A single aspartate on a helix of the target is surrounded by four binder residues: a tryptophan, an arginine, a tyrosine and a serine. The target is a carrier domain-containing protein from Actinomycetes, possibly represented here by just one domain, and the binder is a nanobody of 126 residues.

Target sequence: MDRTIHAQVLDIVREALRLDDFDPAWDFFDLGADSLTVVRIVELVRDRCGADVWITDAFDAPDVDAFAELAATRGPAADGNSAPAPVDAP

Starting nanobody: QVQLVESGGGLVQAGGSLRLSCAVSGRTFSANAMGWFRQAPGKEREFVATIWLRPGFTLYADSVKGRFTISRDTAKNMVFLQMNSLKIEDTALYYCAVRLRGSSGYSYEEEAYHYWGQGTQVTVSS

Structure prediction before any mutation:
């Protein structure tokens, strides 16, 4: 797949919420997600994009776009960045 | 602007229980999480518990897991901390705080919280 991680995340969100299109400036819960759907989105982003994100990243993100940008900074970079981004829940 | 008033602190014997309350007033529709923090004498303030107002998910510091429960009453704009099996080490000034959507930092970090109450003292004796 020759898409950015940001674009892949938006596709995952669209798929998980069964939306034709959506405004990424809305948060997950304004788009109709419940907590289990958000957990599934995070799992898919980790699995498909290799991004080092956690459910607390999604819950604290102001909107879907901010979460997608965060994931893009924590994925396998094109230059071989393999170090996980620092993100933890206590 | 948001105002927070904690209550429910007091003196309790080890093994006992207390329930802290936090009454929240003002403009709260931009709040995304509410948390409890505590500060023991001579120590830095530390995370205790948080609840995300949407979707109601909760997170606890390891030191209180299984003993403390955070909850809220949306209709009354209140947040609670039920503290069971209290230990001497739980002695501290307990603060309620509100995190606004878009704040820097995570809901388990005190620097992410914009509004704070004055605190309520919990003292656990042997």
């Amino acid at each position: 797949m020759d898409r950015t991680i940001h674009a892949q995340v938006l596709d995952i969100v669209r798929e998980a919420l069964r939306l034709d299109d959506f405004d990424p400036a809305w948060d997950f819960f304004d788009l109709g997600a419940d907590s289990l759907t958000v957990v599934r989105i995070v799992e898919l982003v980790r699995d498909r994009c290799g991004a080092d994100v956690w459910i607390t990243d999604a819950f604290d993100a102001p909107d879907v776009d901010a979460f997608a940008e965060l994931a893009a900074t924590r994925g396998p970079a094109a230059d071989g960045n393999s170090a996980p981004a620092p993100v933890d829940a206590p | 602007q948001v105002q927070l008033v904690e209550s429910g602190g007091g003196l309790v014997q080890a093994g006992g229980s207390l329930r802290l309350s936090c009454a929240v007033s003002g403009r709260t529709f931009s709040a995304n999480a509410m948390g409890w923090f505590r500060q023991a004498p001579g120590k830095e303030r530390e995370f205790v518990a948080t609840i995300w107002l949407r979707p109601g998910f909760t997170l606890y510091a390891d030191s209180v897991k299984g003993r403390f429960t955070i909850s809220r009453d949306t209709a009354k704009n209140m947040v609670f901390l039920q503290m069971n099996s209290l230990k001497i080490e739980d002695t501290a000034l307990y603060y309620c705080a509100v995190r606004l959507r878009g704040s820097s930092g995570y809901s388990y970090e005190e620097e992410a919280y914009h509004y704070w109450g004055q605190g309520t003292q919990v003292t656990v004796s042997s």

Every structure and outcome described here is a computed prediction, and none has been measured at the bench. Residues are numbered sequentially along each chain, not by an antibody scheme.

The aspartate is target Asp60, and its partners are binder Trp52 in CDR2 and Arg99, Tyr106 and Ser107 in CDR3. Beside it, target Phe29, Ile55 and Phe59 offer CDR2 a nonpolar surface, while target Asp27 and Asp30 form an acidic edge met by binder Arg54 and Arg101. The target's C-terminal tail rests against binder Phe47, Leu59 and Tyr108. Each variant is made from the running best, initially this starting design, and compared with it.

Introduced into the binder, Pro55Thr gives a predicted affinity that is severely compromised. The CDR2 proline sits against target Phe29, Ser35 and Phe59, whereas the threonine variant has no reliably modelled binding mode. A branched side chain bearing a hydroxyl may fit poorly so close to two aromatic rings. The mutation is discarded.

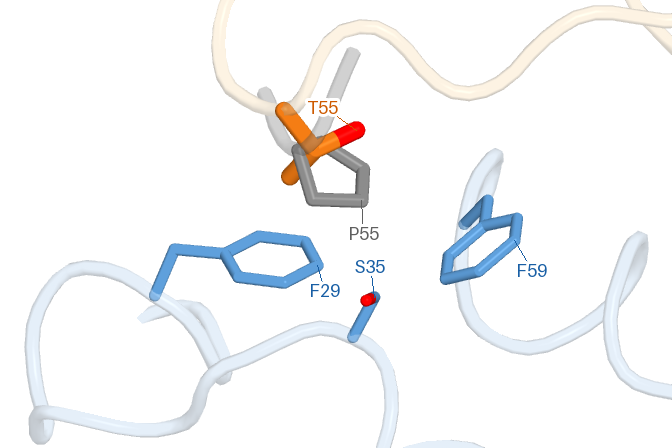
Pro55Thr is laid onto the earlier design's pose, with the old side chain in gray, the new one in orange, and target Phe29, Ser35 and Phe59 in blue. Dashes in these pictures mark polar contacts in a single prediction; a bond that most other predictions lack is treated as absent in the text.

Introducing Leu59Tyr is predicted to lower binding to the target. This framework leucine makes a nonpolar contact with Pro90 at the end of the target's tail. With tyrosine, the placement of the binder becomes uncertain, perhaps because the longer, stiffer side chain cannot reproduce that fit. Leucine stays.

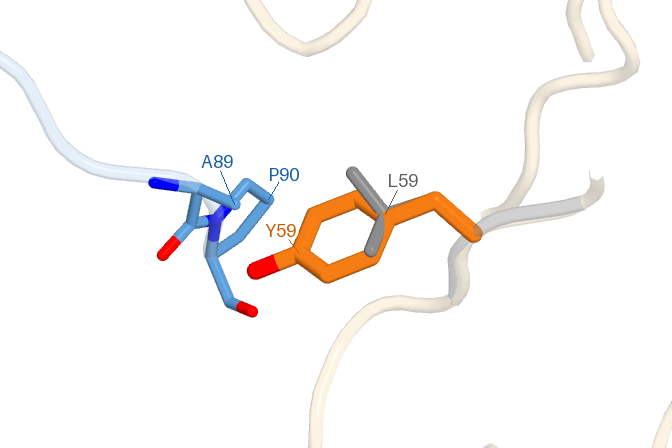
Leu59Tyr is superimposed on the earlier design's pose beside target Ala89 and Pro90.

Note that Trp52Gln is expected to weaken the complex greatly. The CDR2 tryptophan does two jobs, lying against target Thr56, Phe59 and Asp60 while also hydrogen bonding to Asp60. No dependable complex emerges with glutamine. Its amide can donate a hydrogen bond, so the likelier deficit is the broad packing surface of the indole ring. Tryptophan is retained.

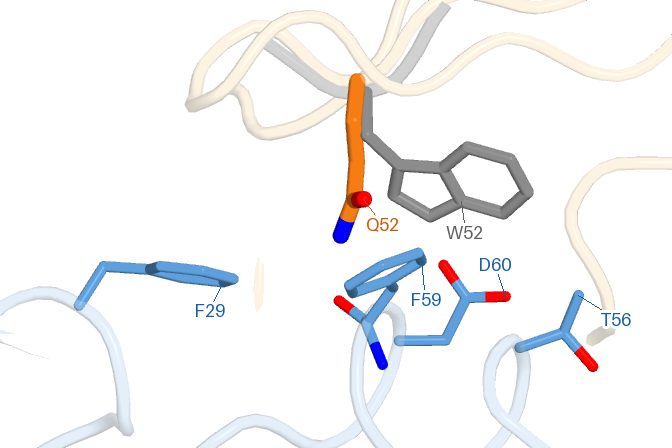
Trp52Gln is overlaid on the earlier design's pose with target Phe29, Thr56, Phe59 and Asp60.

The computed effect of Arg54Leu on binding is strongly negative. From CDR2, the arginine forms salt bridges with target Asp27 and Asp30 and leans on target Phe29. Leucine could in principle supply the nonpolar contact, but it has no charge to offer either carboxylate. That loss probably explains why the variant cannot be placed with confidence, and it is set aside.

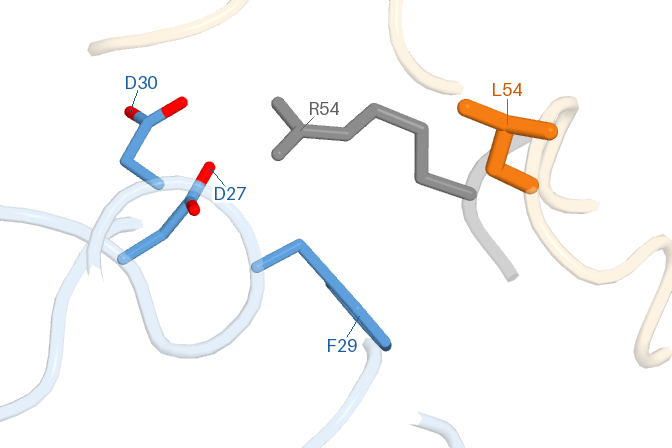
Arg54Leu is shown with target Asp27, Phe29 and Asp30.

According to the structural model, Phe57Arg sharply decreases binding to the target. The binder's CDR2 phenylalanine covers target Ile55 and Phe59, and its replacement leaves no well-defined interface. Although the site has many acidic residues, this patch is hydrophobic, and burying a positive charge here is likely to be costly. The starting design remains the running best.

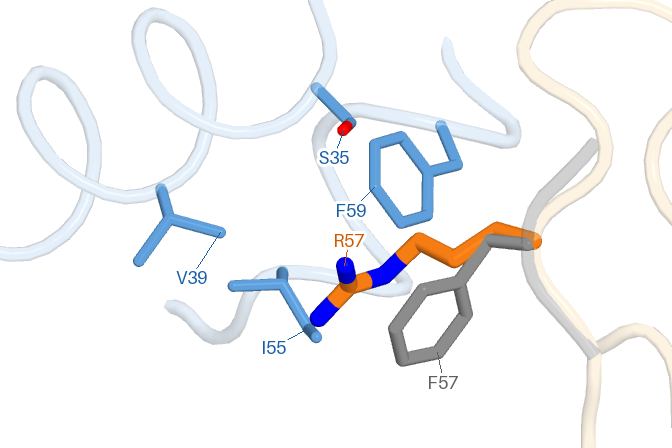
Phe57Arg is laid onto the earlier design's pose near target Ser35, Val39, Ile55 and Phe59.

Placed in the binder, Pro55Asp gives a much poorer predicted affinity. The proline's contacts with target Phe29, Ser35 and Phe59 again give way to an unresolved binding mode, and the mutation is dropped. A carboxylate would have to shed water to approach these rings. Together with the threonine result, this suggests that the position is a poor home for polar side chains.

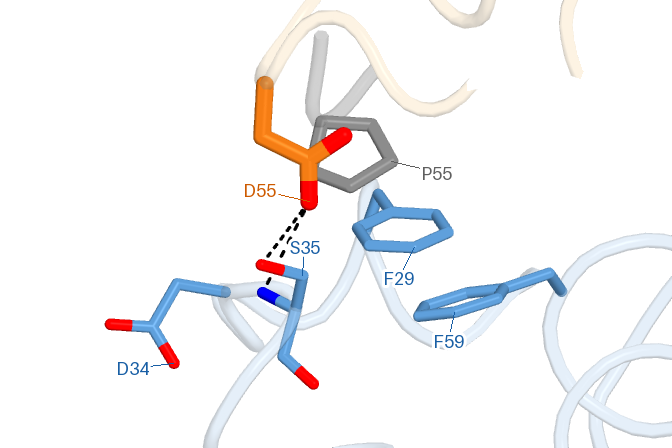
Pro55Asp appears with target Phe29, Asp34, Ser35 and Phe59.

Introducing Leu53Val is predicted to raise binding to the target. Neither residue makes a persistent target contact from this CDR2 position. Elsewhere, binder Asn32 loses its hydrogen bond to the backbone of target Phe59, and binder Arg101 loses its contact with target Pro62, so the contacts do not explain the gain. One possibility is that valine helps shape the loop between Trp52 and Arg54. This variant becomes the running best.

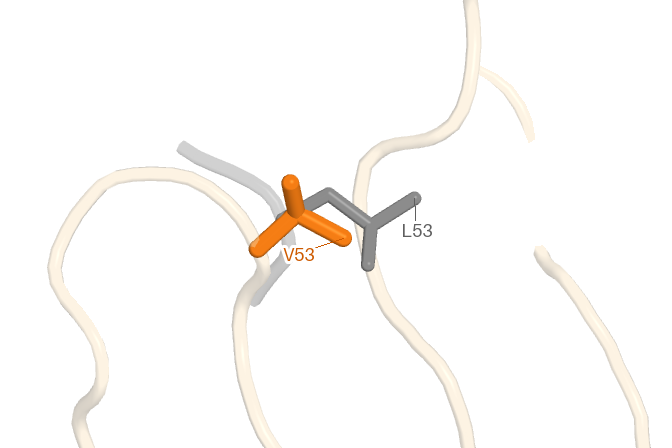
Leu53Val is shown in close-up, with no target residue near enough to draw.

Ser103Tyr is expected to weaken the complex substantially. The CDR3 serine only grazes target Asp60 and Pro62, and with tyrosine in its place the binder finds no convincing orientation. A light contact need not mean that there is room to fill: the large ring may crowd the interface or distort the loop. Serine is kept.

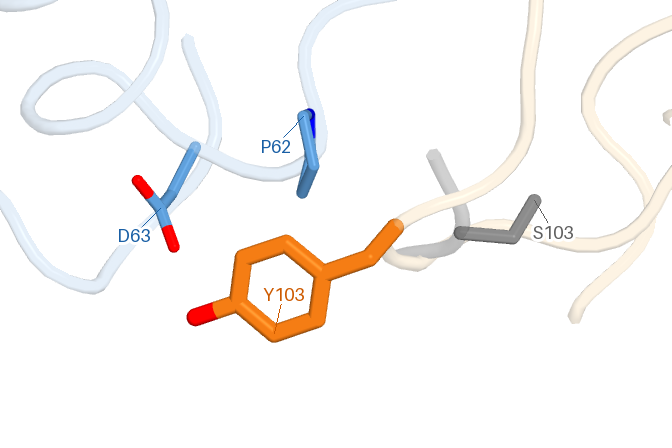
Ser103Tyr is superimposed on the earlier design's pose beside target Pro62 and Asp63.

The modelled effect of Ala112Gly on binding is negative. This CDR3 position has no lasting contact with the target before or after the mutation. However, binder Asn32 trades a hydrogen bond to target Asp60, present in the running best, for one to the backbone of target Phe59, and binder Tyr106 stops packing against target Asp57. The extra backbone freedom of glycine may loosen CDR3. Alanine stays.

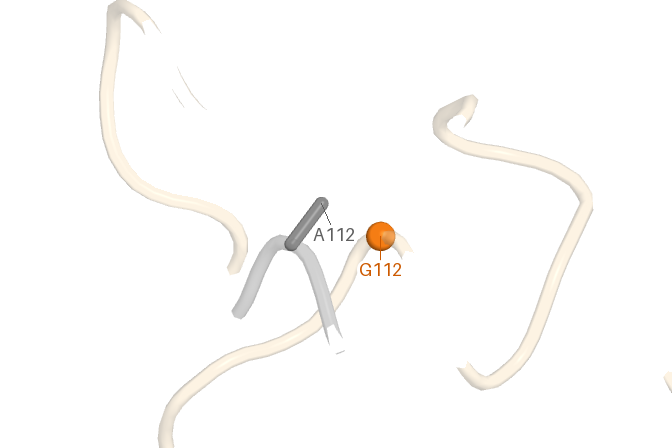
Ala112Gly is shown with no target residue close enough to include.

In the structural model, Tyr108Leu markedly decreases binding to the target. In the running best, this CDR3 tyrosine merely brushes Ala85 and Pro86 of the target's tail, and leucine holds no regular contact at all. The larger losses lie elsewhere, as binder Asn32 gives up its hydrogen bond to target Asp60 and binder Tyr106 loses both its hydrogen bond and its packing with target Asp57. Tyr108 may therefore support the surrounding interface, and it is retained.

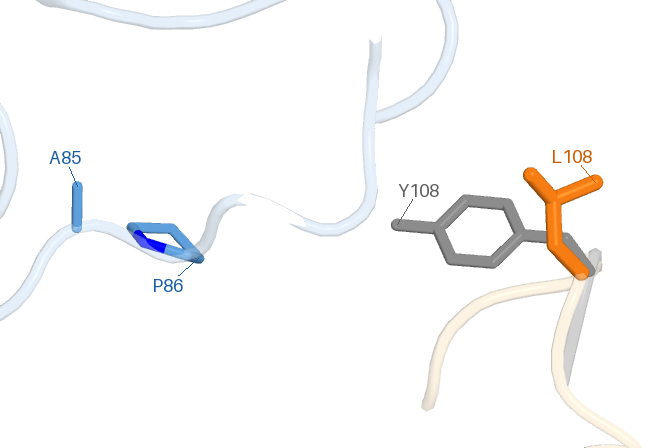
Tyr108Leu is shown next to target Ala85 and Pro86.

Introduced into the binder, Ala31Ile gives a predicted affinity that is greatly improved. Neither side chain engages the target consistently from this CDR1 position, and the contacts offer no explanation. The larger hydrophobic group might pack within the nanobody and steady the loop that carries Asn32, but this is conjecture. The running best now contains Ala31Ile+Leu53Val.

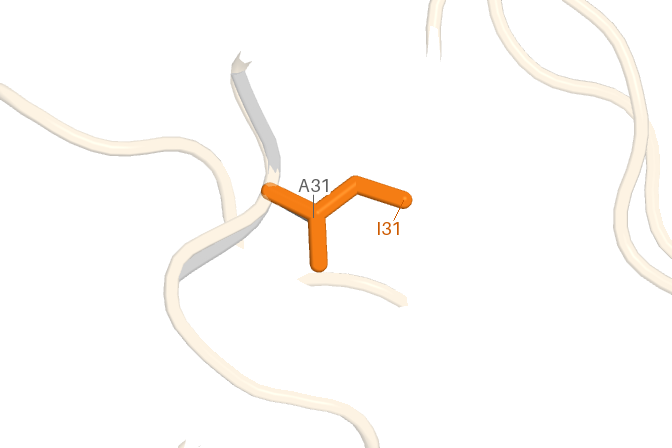
Ala31Ile is seen in close-up, with no target residue within drawing range.

Introducing Arg101Pro is predicted to lower binding steeply. In the running best, this CDR3 arginine pairs with both target Asp27 and Asp30. Proline keeps neither salt bridge, and the hydrogen bond from binder Asn32 to target Asp60 also disappears. As with Arg54Leu, removing a charge from the acidic edge is the likely cause, although proline may also force the backbone into a different shape. The mutation is rejected.

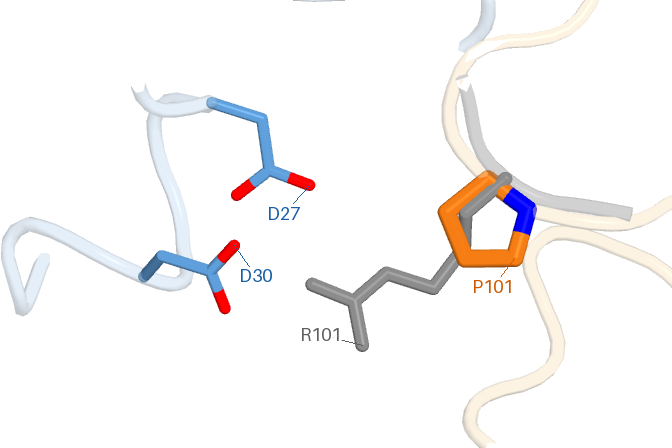
Arg101Pro appears with target Asp27 and Asp30.

Note that Phe29Ser, in the binder's CDR1, is expected to leave the complex far weaker. Unlike the target residue of the same name, this phenylalanine has no stable contact across the interface, and neither does the serine, so the contacts cannot account for the result. An aromatic residue here commonly anchors CDR1 to the body of an antibody domain, a role that serine would fill poorly. Phenylalanine is kept.

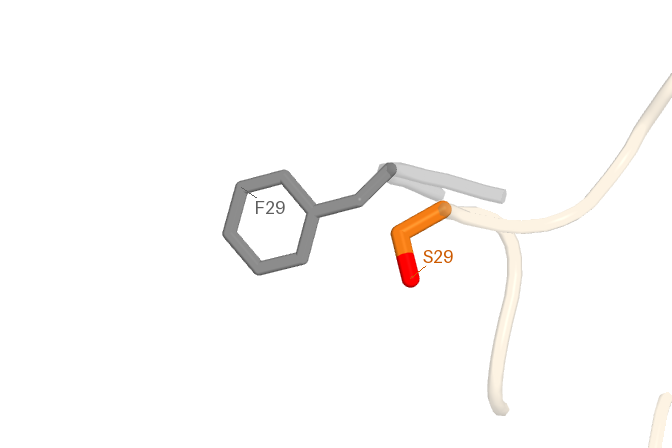
Binder mutation Phe29Ser is shown with no target residue near enough to draw.

The predicted effect of Tyr108Arg on binding is strongly negative. The tyrosine now makes only glancing contact with target Thr56, Pro84 and Ala85. Arginine gains a salt bridge to target Asp88, which binder Leu59 also comes to touch. Against this, the binder loses the hydrogen bonds from Asn32 to target Asp60 and from Tyr106 to target Asp57, along with the packing of Phe57 on target Ile55. Both replacements of Tyr108 thus cost the same two hydrogen bonds, and a new salt bridge to the tail apparently cannot make up for disturbed contacts on the helical surface. Tyrosine stays.

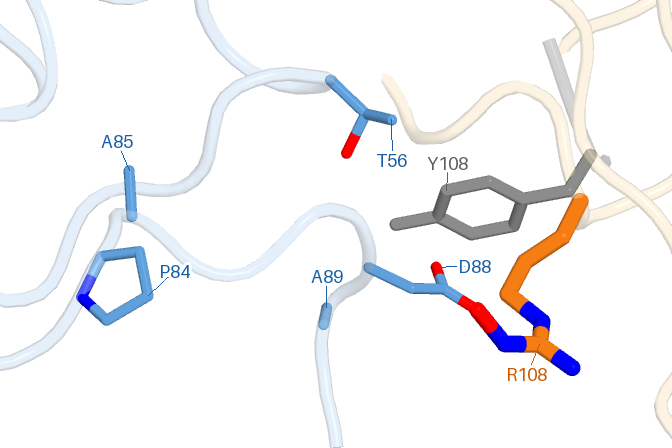
Tyr108Arg is shown among target Thr56, Pro84, Ala85, Asp88 and Ala89.

According to the structural model, Ser104Asp greatly decreases binding to the target. The CDR3 serine just reaches target Pro62, while aspartate has no sustained contact. So small a contact hardly explains so large an effect. More plausibly, a negative charge is unfavorable near an acidic target surface, or it competes for the binder's own CDR3 arginines. The running best is unchanged.

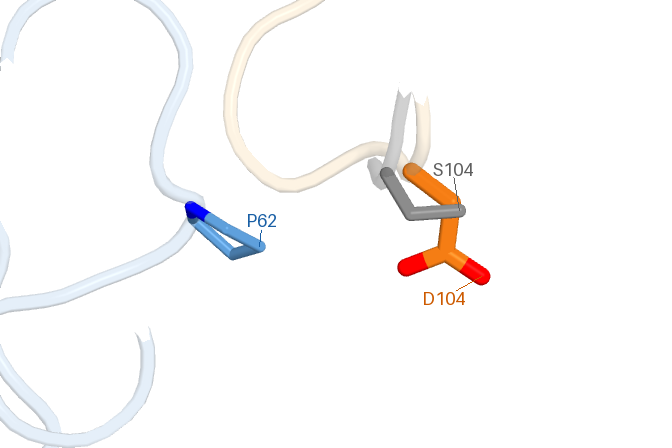
Ser104Asp is shown beside target Pro62.

Built into the binder, Pro55Ala gives an improved predicted affinity. Alanine gives up the proline's packing on target Phe29 and Ser35 but keeps the contact with Phe59, and its backbone now hydrogen bonds to Ser35. Nearby, binder Trp52 gains contact with target Val87, and binder Phe57 with Val87 and Asp88. Replacing proline frees a backbone NH, but threonine and aspartate do that too, so alanine's advantage probably lies in combining that backbone with a small, nonpolar side chain. The mutation is carried forward.

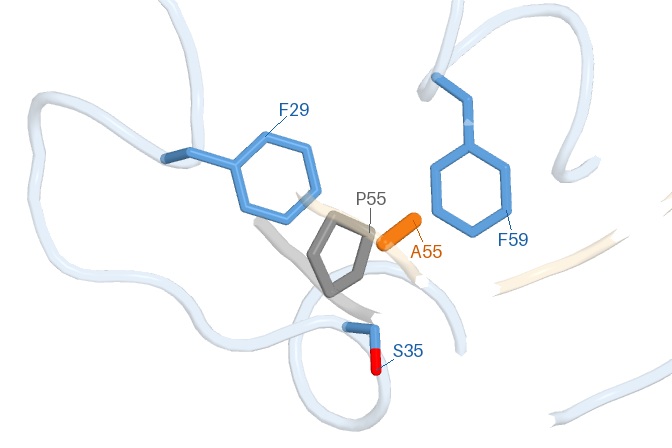
Pro55Ala is shown with target Phe29, Ser35 and Phe59.

The best design overall is Ala31Ile+Leu53Val+Pro55Ala. Its interface is modelled with confidence, and it is predicted to bind far better than the starting nanobody.

Final sequence: QVQLVESGGGLVQAGGSLRLSCAVSGRTFSINAMGWFRQAPGKEREFVATIWVRAGFTLYADSVKGRFTISRDTAKNMVFLQMNSLKIEDTALYYCAVRLRGSSGYSYEEEAYHYWGQGTQVTVSS

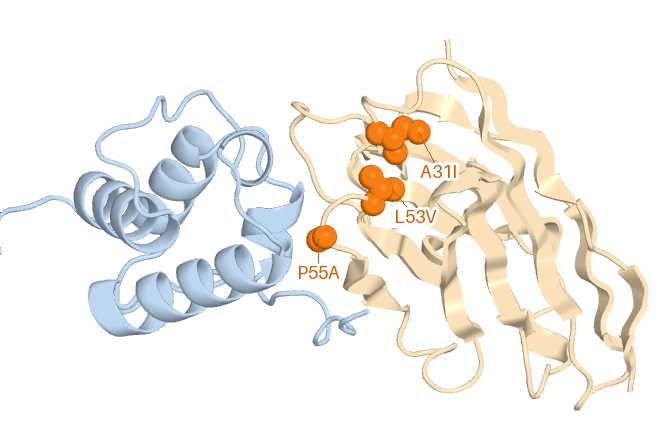
The whole final complex is shown with the target in pale blue, the binder in pale orange, and the side chains from Ala31Ile+Leu53Val+Pro55Ala as orange spheres.

The predictions favor a binder that surrounds target Asp60 with partners: a salt bridge from Arg99 and hydrogen bonds from Asn32, Trp52 and Ser107, with Tyr106 alongside bonding to target Asp57 and Arg74. Of these binder residues, only Trp52 is tested by mutation, so the case for the others rests on their modelled contacts. The acidic edge at target Asp27 and Asp30 is best met by arginines at both binder positions 54 and 101.

Over the hydrophobic patch around target Phe59, the predictions favor large aromatic side chains at binder positions 52 and 57 and a small nonpolar one at 55. Binder Phe57, Thr58 and Leu59 also hold the target's tail in the final model. Behind the contact surface, the preferred residues are isoleucine at 31 and valine at 53, with Phe29, Tyr108 and Ala112 left in place, probably because they shape the loops. The changes to avoid are polar or charged groups facing the hydrophobic patch, removal of either arginine at the acidic edge, bulk at 103, negative charge at 104, and tail contacts gained at the expense of those with target Asp57 and Asp60.